User: A tyrosine on a strand near the N-terminus sits among the helix and loop residues of a site on this PIN domain-containing protein. I have a nanobody to compare variants against.

Target: MILEHYVLDTATLLALGGHKQVSGLIHVAGRDPTVRLWVPIVCALEAERDRAGIVDYLGILDVLHTLDADYATVHAVAGLHCRGVPFGVGAAVHVTRPTLQRPDGALITTTDPHAYEGLNVPVMDLNQ

Starting nanobody: EVQLVESGGGLVQPGGSLRLSCAASGFTFSSPSMSWVRQAPGKGLEWIGRIVILDYKKYNPSLQSLVTISRDNSKNTLYLQMNSLRAEDTATYYCARRAFTNPYKFAYWGQGTTVTVSS

A model of the two together, with the target as the first chain:
């Protein structure tokens, strides 16, 4: 079974519960086991800061898989931060890299595609 | 078994249009990413574009104005609409599954359909 990996960034998490295309992602993932939806923990923390209760809401959405931040993640995010990249954006960018778990990387889903301009990563604009 | 069968190729005049089809079987078609790629005679593979979850599309910037990808999940069929064709668009066109983040890494390929643009 070939898995297709998608990242829900901070902006996408903040749109939970009200955004039609974000709801569409969740519905498709609930019906198609080849679709994998990842939430970087850094993005979850940023979203919780801006909209209290997001972490609880994430916990009831069984189709969402959180990604812990190991030291390699923190180091990469900090490097991007020195260049002006917000922590959540940097965490989402870091997930796109091919790994043993995700040999083909991942596609960022976002409601704010401008945040990724110049970062040379694949992005799906959920507002289109 | 996964099968992808391209059709709709042939001879077309410069400036003409053509729609290619890719019939898919052996997997759930409704959400997987699908790609079109082409190979001109004596050249390497060139990625045309992909369609992903919720039918979002991404195109090779050099081809974006000439092509449109769509799919019909009720018919398990992927389409490539090509317009304003030129001699350099002469190639064998393939549909492929899984051009997700690497446009040249595919798990499954069709046999290809040949498009010749010639006066």
């Amino acid at each position: 079974m070939i898995l297709e990996h998608y990242v829900l960034d901070t902006a996408t998490l903040l749109a939970l519960g009200g955004h039609k295309q974000v709801s569409g992602l969740i519905h498709v993932a609930g019906r198609d086991p080849t679709v994998r939806l990842w939430v970087p923990i850094v993005c979850a923390l940023e979203a919780e800061r801006d909209r209290a209760g997001i972490v609880d809401y994430l916990g009831i959405l069984d189709v969402l898989h959180t990604l812990d931040a190991d030291y390699a993640t923190v180091h990469a995010v900090a490097g991007l931060h020195c260049r002006g990249v917000p922590f959540g954006v940097g965490a989402a960018v870091h997930v796109t890299r091919p790994t043993l778990q995700r040999p083909d990387g991942a596609l960022i889903t976002t409601t704010d595609p401008h945040a990724y301009e110049g970062l040379n990563v694949p992005v799906m604009d959920l507002n289109q | 078994e996964v099968q992808l069968v391209e059709s709709g190729g042939g001879l077309v005049q410069p400036g003409g249009s053509l729609r290619l089809s890719c019939a898919a079987s052996g997997f759930t078609f409704s959400s997987p990413s699908m790609s079109w790629v082409r190979q001109a005679p004596g050249k390497g593979l060139e990625w045309i574009g992909r369609i992903v979850i919720l039918d979002y599309k991404k195109y090779n910037p050099s081809l974006q104005s000439l092509v449109t990808i769509s799919r019909d999940n009720s018919k398990n069929t992927l389409y490539l609409q090509m317009n304003s064709l030129r001699a350099e668009d002469t190639a064998t066109y393939y549909c492929a599954r899984r051009a997700f983040t690497n446009p040249y890494k595919f798990a499954y390929w069709g046999q290809g359909t040949t498009v010749t643009v010639s006066s």

How should I read the comparisons?

Expert: Every structure and binding verdict here comes from computation, not measurement. Each variant is built on the best design so far, the baseline, and judged against it. Numbering runs sequentially along each chain, with no antibody scheme.

User: Is I53K, in the binder's CDR2, a stronger or weaker binder than the baseline?

Expert: Weaker, by prediction. Neither it nor the starting nanobody can be placed reliably on the target, so contacts offer no explanation.

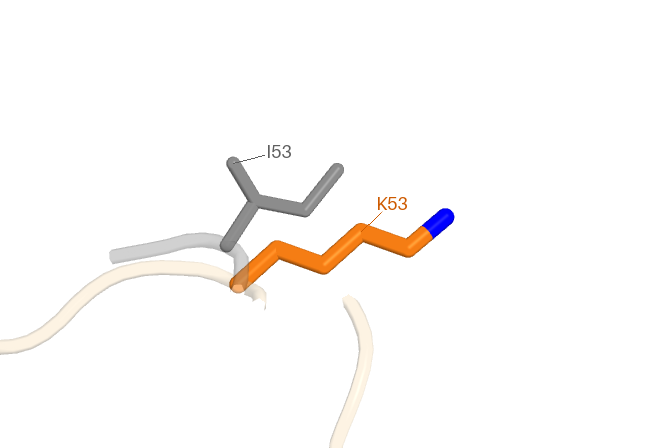
I53K with the old binder laid onto the new pose, the old side chain gray and the new orange; target residues, elsewhere blue, are too distant to draw. These views use one predicted model apiece and draw its polar contacts as dashes; the description keeps to bonds found in a majority of the models.

User: Would Y56G, also in CDR2, be expected to raise or lower binding?

Expert: Lower it, most likely. Glycine removes an aromatic ring and loosens the backbone, but with the docking still uncertain, the cause is unclear.

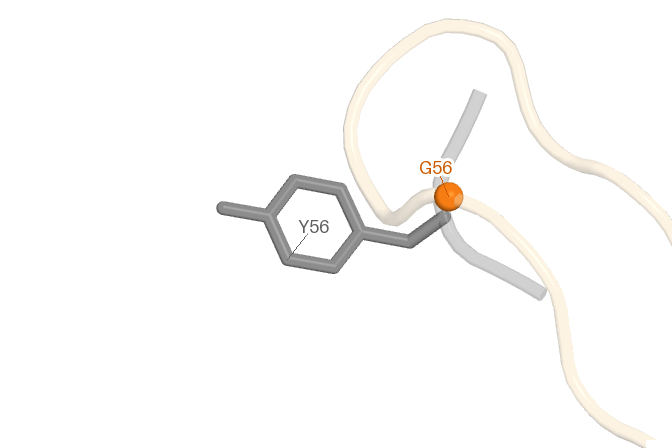
Y56G with the old binder laid onto the new pose and no target residue near enough to draw.

User: What's the binding verdict on I53W?

Expert: Unfavorable: weaker predicted binding. Tryptophan may be too bulky, though there is no dependable pose to check that against. The starting nanobody remains the baseline.

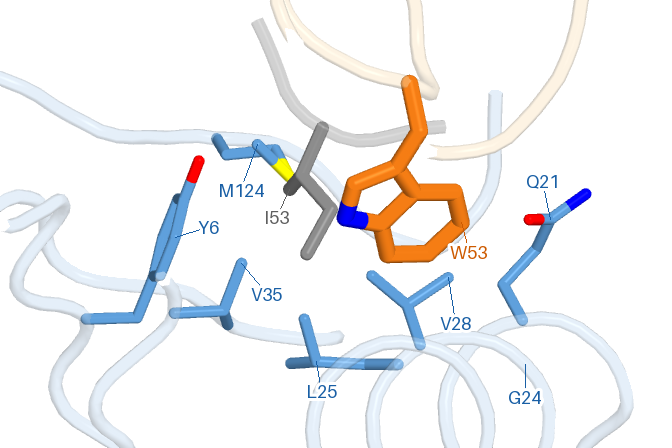
I53W among target residues including Y6, L25, V28 and M124.

User: Does K58D+F100G improve binding, or is it a liability?

Expert: It improves predicted binding and becomes the baseline. The nanobody now has a credible pose, in which its D58, in CDR2, makes no lasting target contact and its G100, in CDR3, only grazes target loop residues D104 and G105. Removing the phenyl ring may let CDR3 settle, but the charge reversal could also matter, and neither replacement is tested alone.

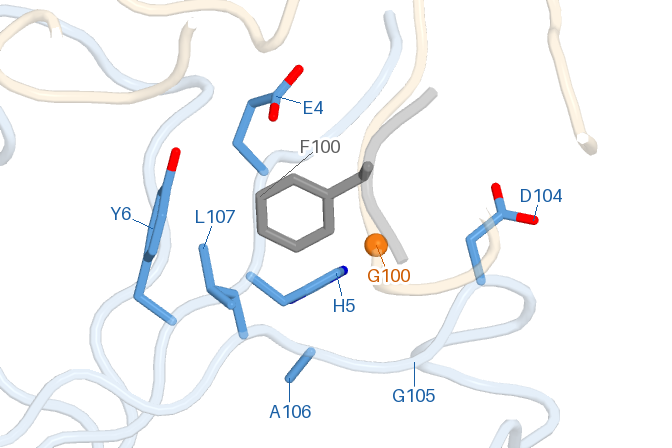
F100G with target residues E4 to Y6 and D104 to L107.

User: Choose one label for P32A, in CDR1: beneficial, detrimental or neutral.

Expert: Beneficial in the model, so it carries forward. Proline and alanine both just brush target E4, and the changes lie elsewhere. Binder R97 gains a salt bridge to E4, while binder K105 loses one to target D104. Binder T101 gives up a backbone hydrogen bond with D104 and its packing against target P122. Perhaps a less constrained CDR1 lets the nanobody sit better along the target's strand.

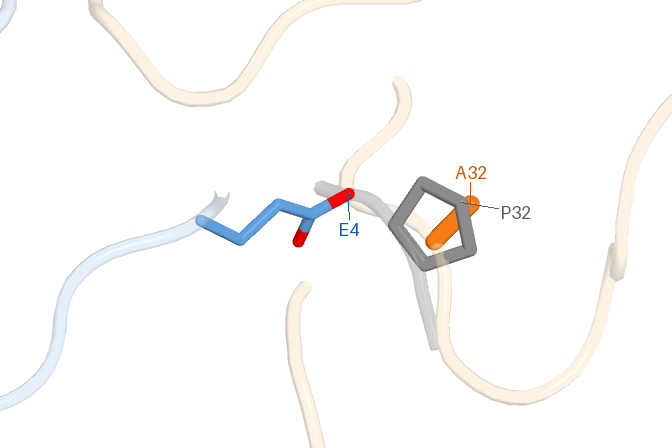
P32A beside target E4.

User: How does binding come through S31K, next door?

Expert: It is predicted to weaken greatly. Binder S31 rests against target D32 and hydrogen-bonds to it, whereas the lysine variant has no reliable placement. Lysine might seem a natural partner for aspartate, but this spot appears to suit a short hydroxyl better than a long charged chain.

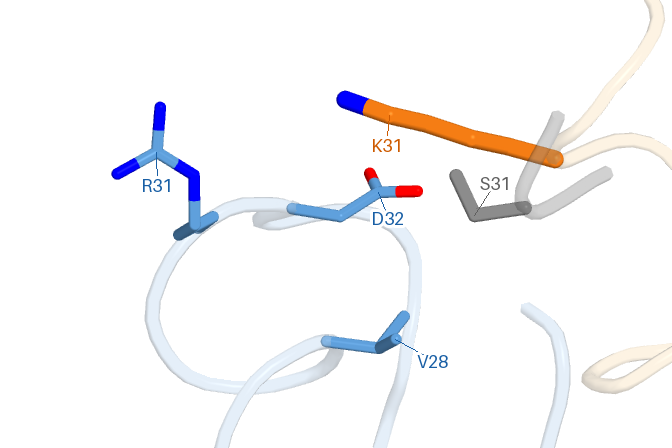
S31K with target residues V28, R31 and D32.

User: Is I53N stronger or weaker than the baseline?

Expert: Far weaker, as computed. Binder I53 makes a backbone hydrogen bond to target Y6, the strand tyrosine, and nestles among Y6, L25, V28, V35 and M124. With asparagine, the pose becomes uncertain. The two side chains are similar in size, so the likely cost is putting a polar amide into a hydrophobic pocket.

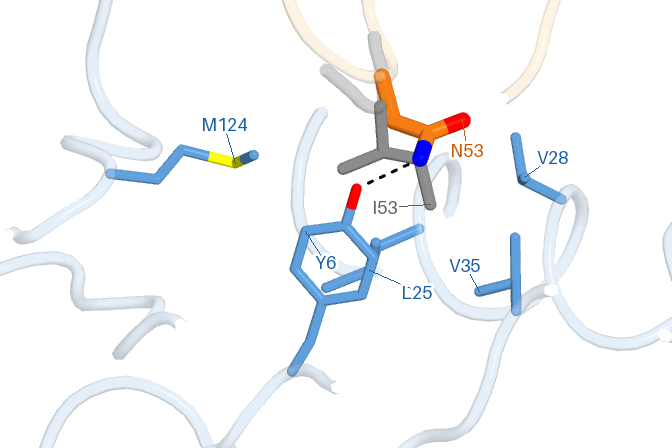
I53N with target residues Y6, L25, V28, V35 and M124.

User: Would L54S+R98Y raise or lower binding?

Expert: Lower it sharply, the prediction says. In the baseline, CDR2's L54 lies against target helix residues Q21, G24 and L25, along with M124, and CDR3's R98 forms a salt bridge with target D104. The variant finds no convincing pose. Serine gives up nonpolar surface and tyrosine gives up the charge, so either could be responsible.

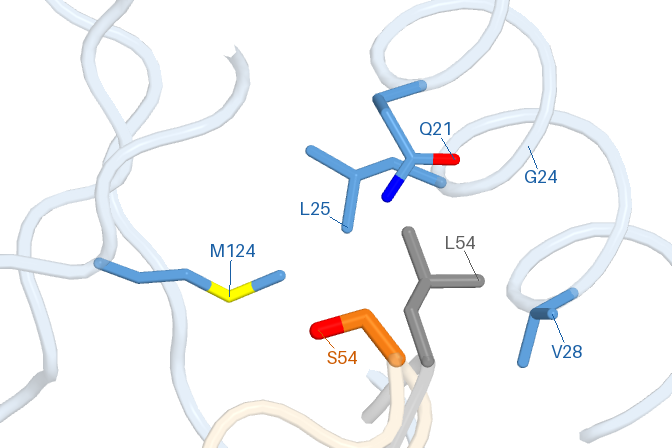
L54S, laid onto the earlier design's pose, with target residues Q21, G24, L25, V28 and M124.

User: What's the verdict on I53V+R98Q?

Expert: Favorable: much stronger predicted binding, making this the baseline. Binder V53 keeps the backbone hydrogen bond to target Y6 and all the pocket contacts except V35. Binder Q98 lacks the salt bridge to target D104 and merely skims target I2. Elsewhere, binder Y56 now meets target D125, and binder T101 presses on target E4 and hydrogen-bonds to the backbone of H5.

The credit can't be divided between the replacements. Still, that salt bridge looks dispensable, which casts suspicion on L54S in the previous variant, though tyrosine's bulk could also have hurt.

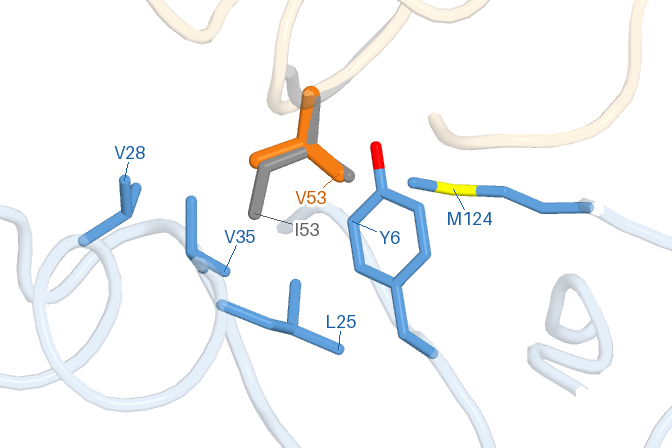
I53V with target residues Y6, L25, V28, V35 and M124.

User: Is R97L+T101R, both in CDR3, an improvement or a liability?

Expert: A serious predicted liability. Binder L97 still touches target I2 but cannot form arginine's salt bridge to E4. Binder T101 fits against target E4, H5, Y6 and L107, hydrogen-bonding to the backbones of H5 and L107. Arginine there instead bonds with target T96 and the D104 backbone, and leans on A106. Binder T28 also gains contact with target D32. The new contacts apparently don't repay the lost hold on the strands, though each replacement's share is unknown.

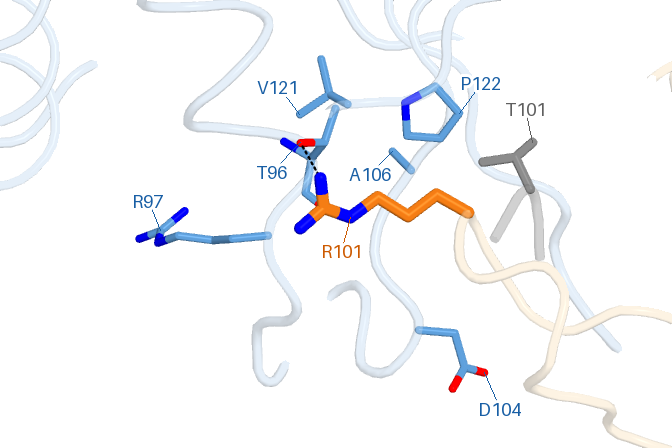
T101R with the old binder laid onto the new pose, near target residues including T96, D104 and A106.

User: Which label fits G100P: beneficial, detrimental or neutral?

Expert: Strongly detrimental, in the model. Binder G100 only lightly touches target I2, L3, E4 and D104. Proline sits more firmly against E4 and L107, but the neighboring binder T101 loses its packing on E4 and H5 and its hydrogen bond to the H5 backbone. A rigid ring probably distorts the loop, so one residue gains contact at its neighbor's expense.

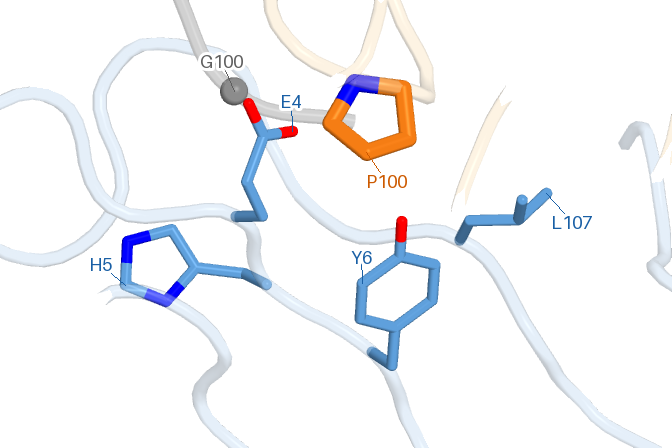
G100P with the old binder laid onto the new pose, beside target E4, H5, Y6 and L107.

User: How does binding come through V53L+Y56R?

Expert: It is expected to weaken greatly. Binder L53 keeps the backbone bond to target Y6 and stays in the pocket, trading M124 for V35. Binder Y56 lies across target M124, D125 and Q128; arginine keeps the M124 packing and hydrogen-bonds to Q21 and the backbones of D125 and Q128. Binder V52 gains contact with target L107, but binder L54 and T101 lose packing against G24 and H5, respectively. Leucine's different branching or the missing aromatic face may spoil the fit despite the added hydrogen bonds.

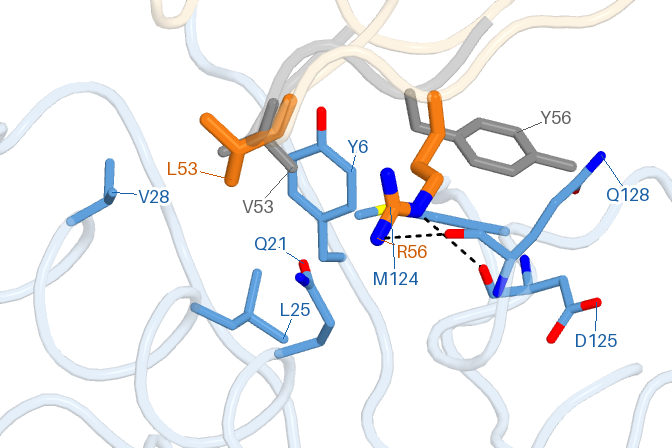
V53L+Y56R with target residues including Y6, Q21, M124, D125 and Q128.

User: Is S33D, in CDR1, stronger or weaker than the baseline?

Expert: Much weaker, by prediction. Binder S33 hydrogen-bonds to target E4 through both backbone and side chain, and the aspartate variant cannot be docked with confidence. Repulsion between neighboring carboxylates is a plausible cause.

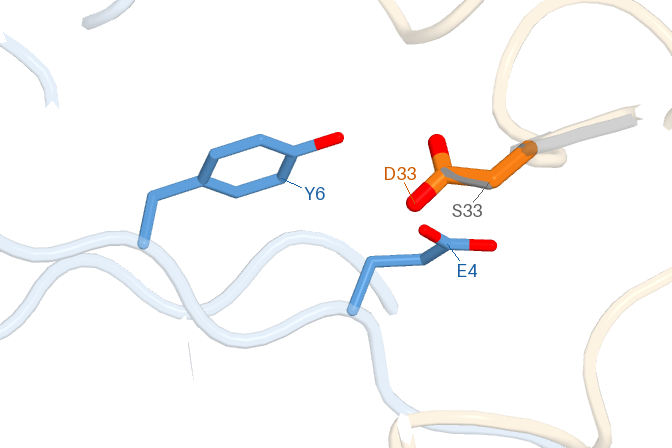
S33D, laid onto the earlier design's pose, with target E4 and Y6.

User: Would Q98N be expected to raise or lower binding?

Expert: Raise it, most likely, and it joins the baseline. Either amide makes only glancing contact with target I2. Meanwhile, binder R97 loses its salt bridge to target E4, and binder K105 its packing against target D104. These contacts don't explain the gain.

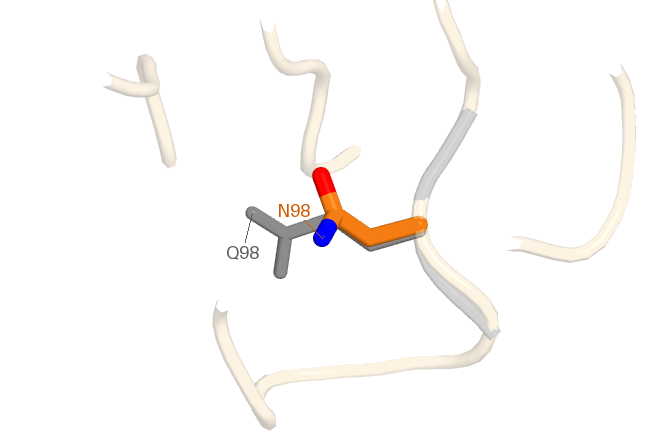
Q98N, with no target residue close enough to draw.

User: What's the binding verdict on V53I+T101A?

Expert: Indifferent: no real predicted change, so the baseline stays. Binder I53 reaches target V35 again. Binder A101 lacks threonine's hydrogen bonds to target H5 and L107, instead touching A106 and L107 and pairing its backbone with that of D104. Binder V52 gains contact with L107 and binder R97 regains its E4 salt bridge, while binder N102 loses contact with D104. Gains and losses may cancel, so neither replacement is shown to be neutral alone.

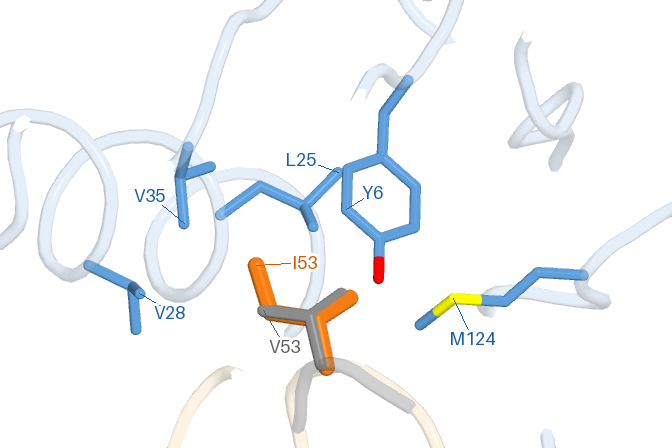
V53I with target residues Y6, L25, V28, V35 and M124.

User: Which design ranks best overall?

Expert: The one carrying P32A+I53V+K58D+R98N+F100G. It has a confidently modelled interface and far better predicted binding than the start.

Its sequence: EVQLVESGGGLVQPGGSLRLSCAASGFTFSSASMSWVRQAPGKGLEWIGRIVVLDYKDYNPSLQSLVTISRDNSKNTLYLQMNSLRAEDTATYYCARNAGTNPYKFAYWGQGTTVTVSS

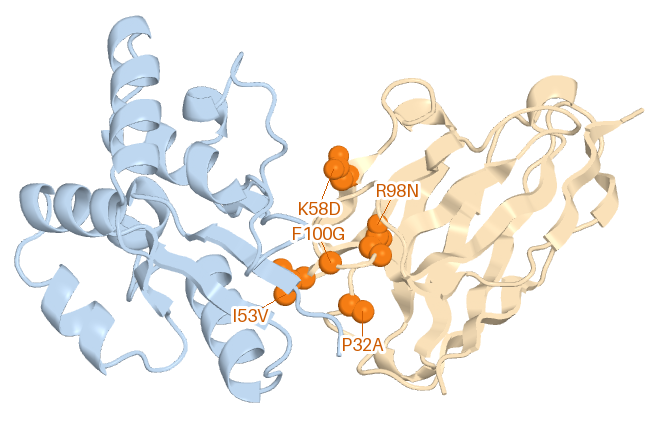
The whole final complex, target pale blue and binder pale orange, with side chains that differ from the start as orange spheres.

User: So what does this target want from a binder?

Expert: The predictions favor a hydrophobic CDR2. Binder position 53 suits valine or isoleucine, filling the pocket beside target Y6, while lysine, asparagine and tryptophan fare worse. Leucine at 54 covers the target's helix, although it is never replaced alone, and tyrosine at 56 lies along the loop around target M124.

In CDR1, they favor serines at 31 and 33, bonding to target D32 and E4, with alanine rather than proline between them. Lysine at 31 and aspartate at 33 are best avoided.

In CDR3, they favor asparagine over glutamine at 98, glycine over proline at 100, and a small residue at 101, where threonine bonds to the target's strands. Around this core, binder R97 and Y108 rest on target I2, binder N102 touches target D104, and binder K105 forms a salt bridge with it in the final model. Individual salt bridges come and go as designs improve, so the predictions seem to reward snug packing and short hydrogen-bonding side chains more consistently than charge pairing.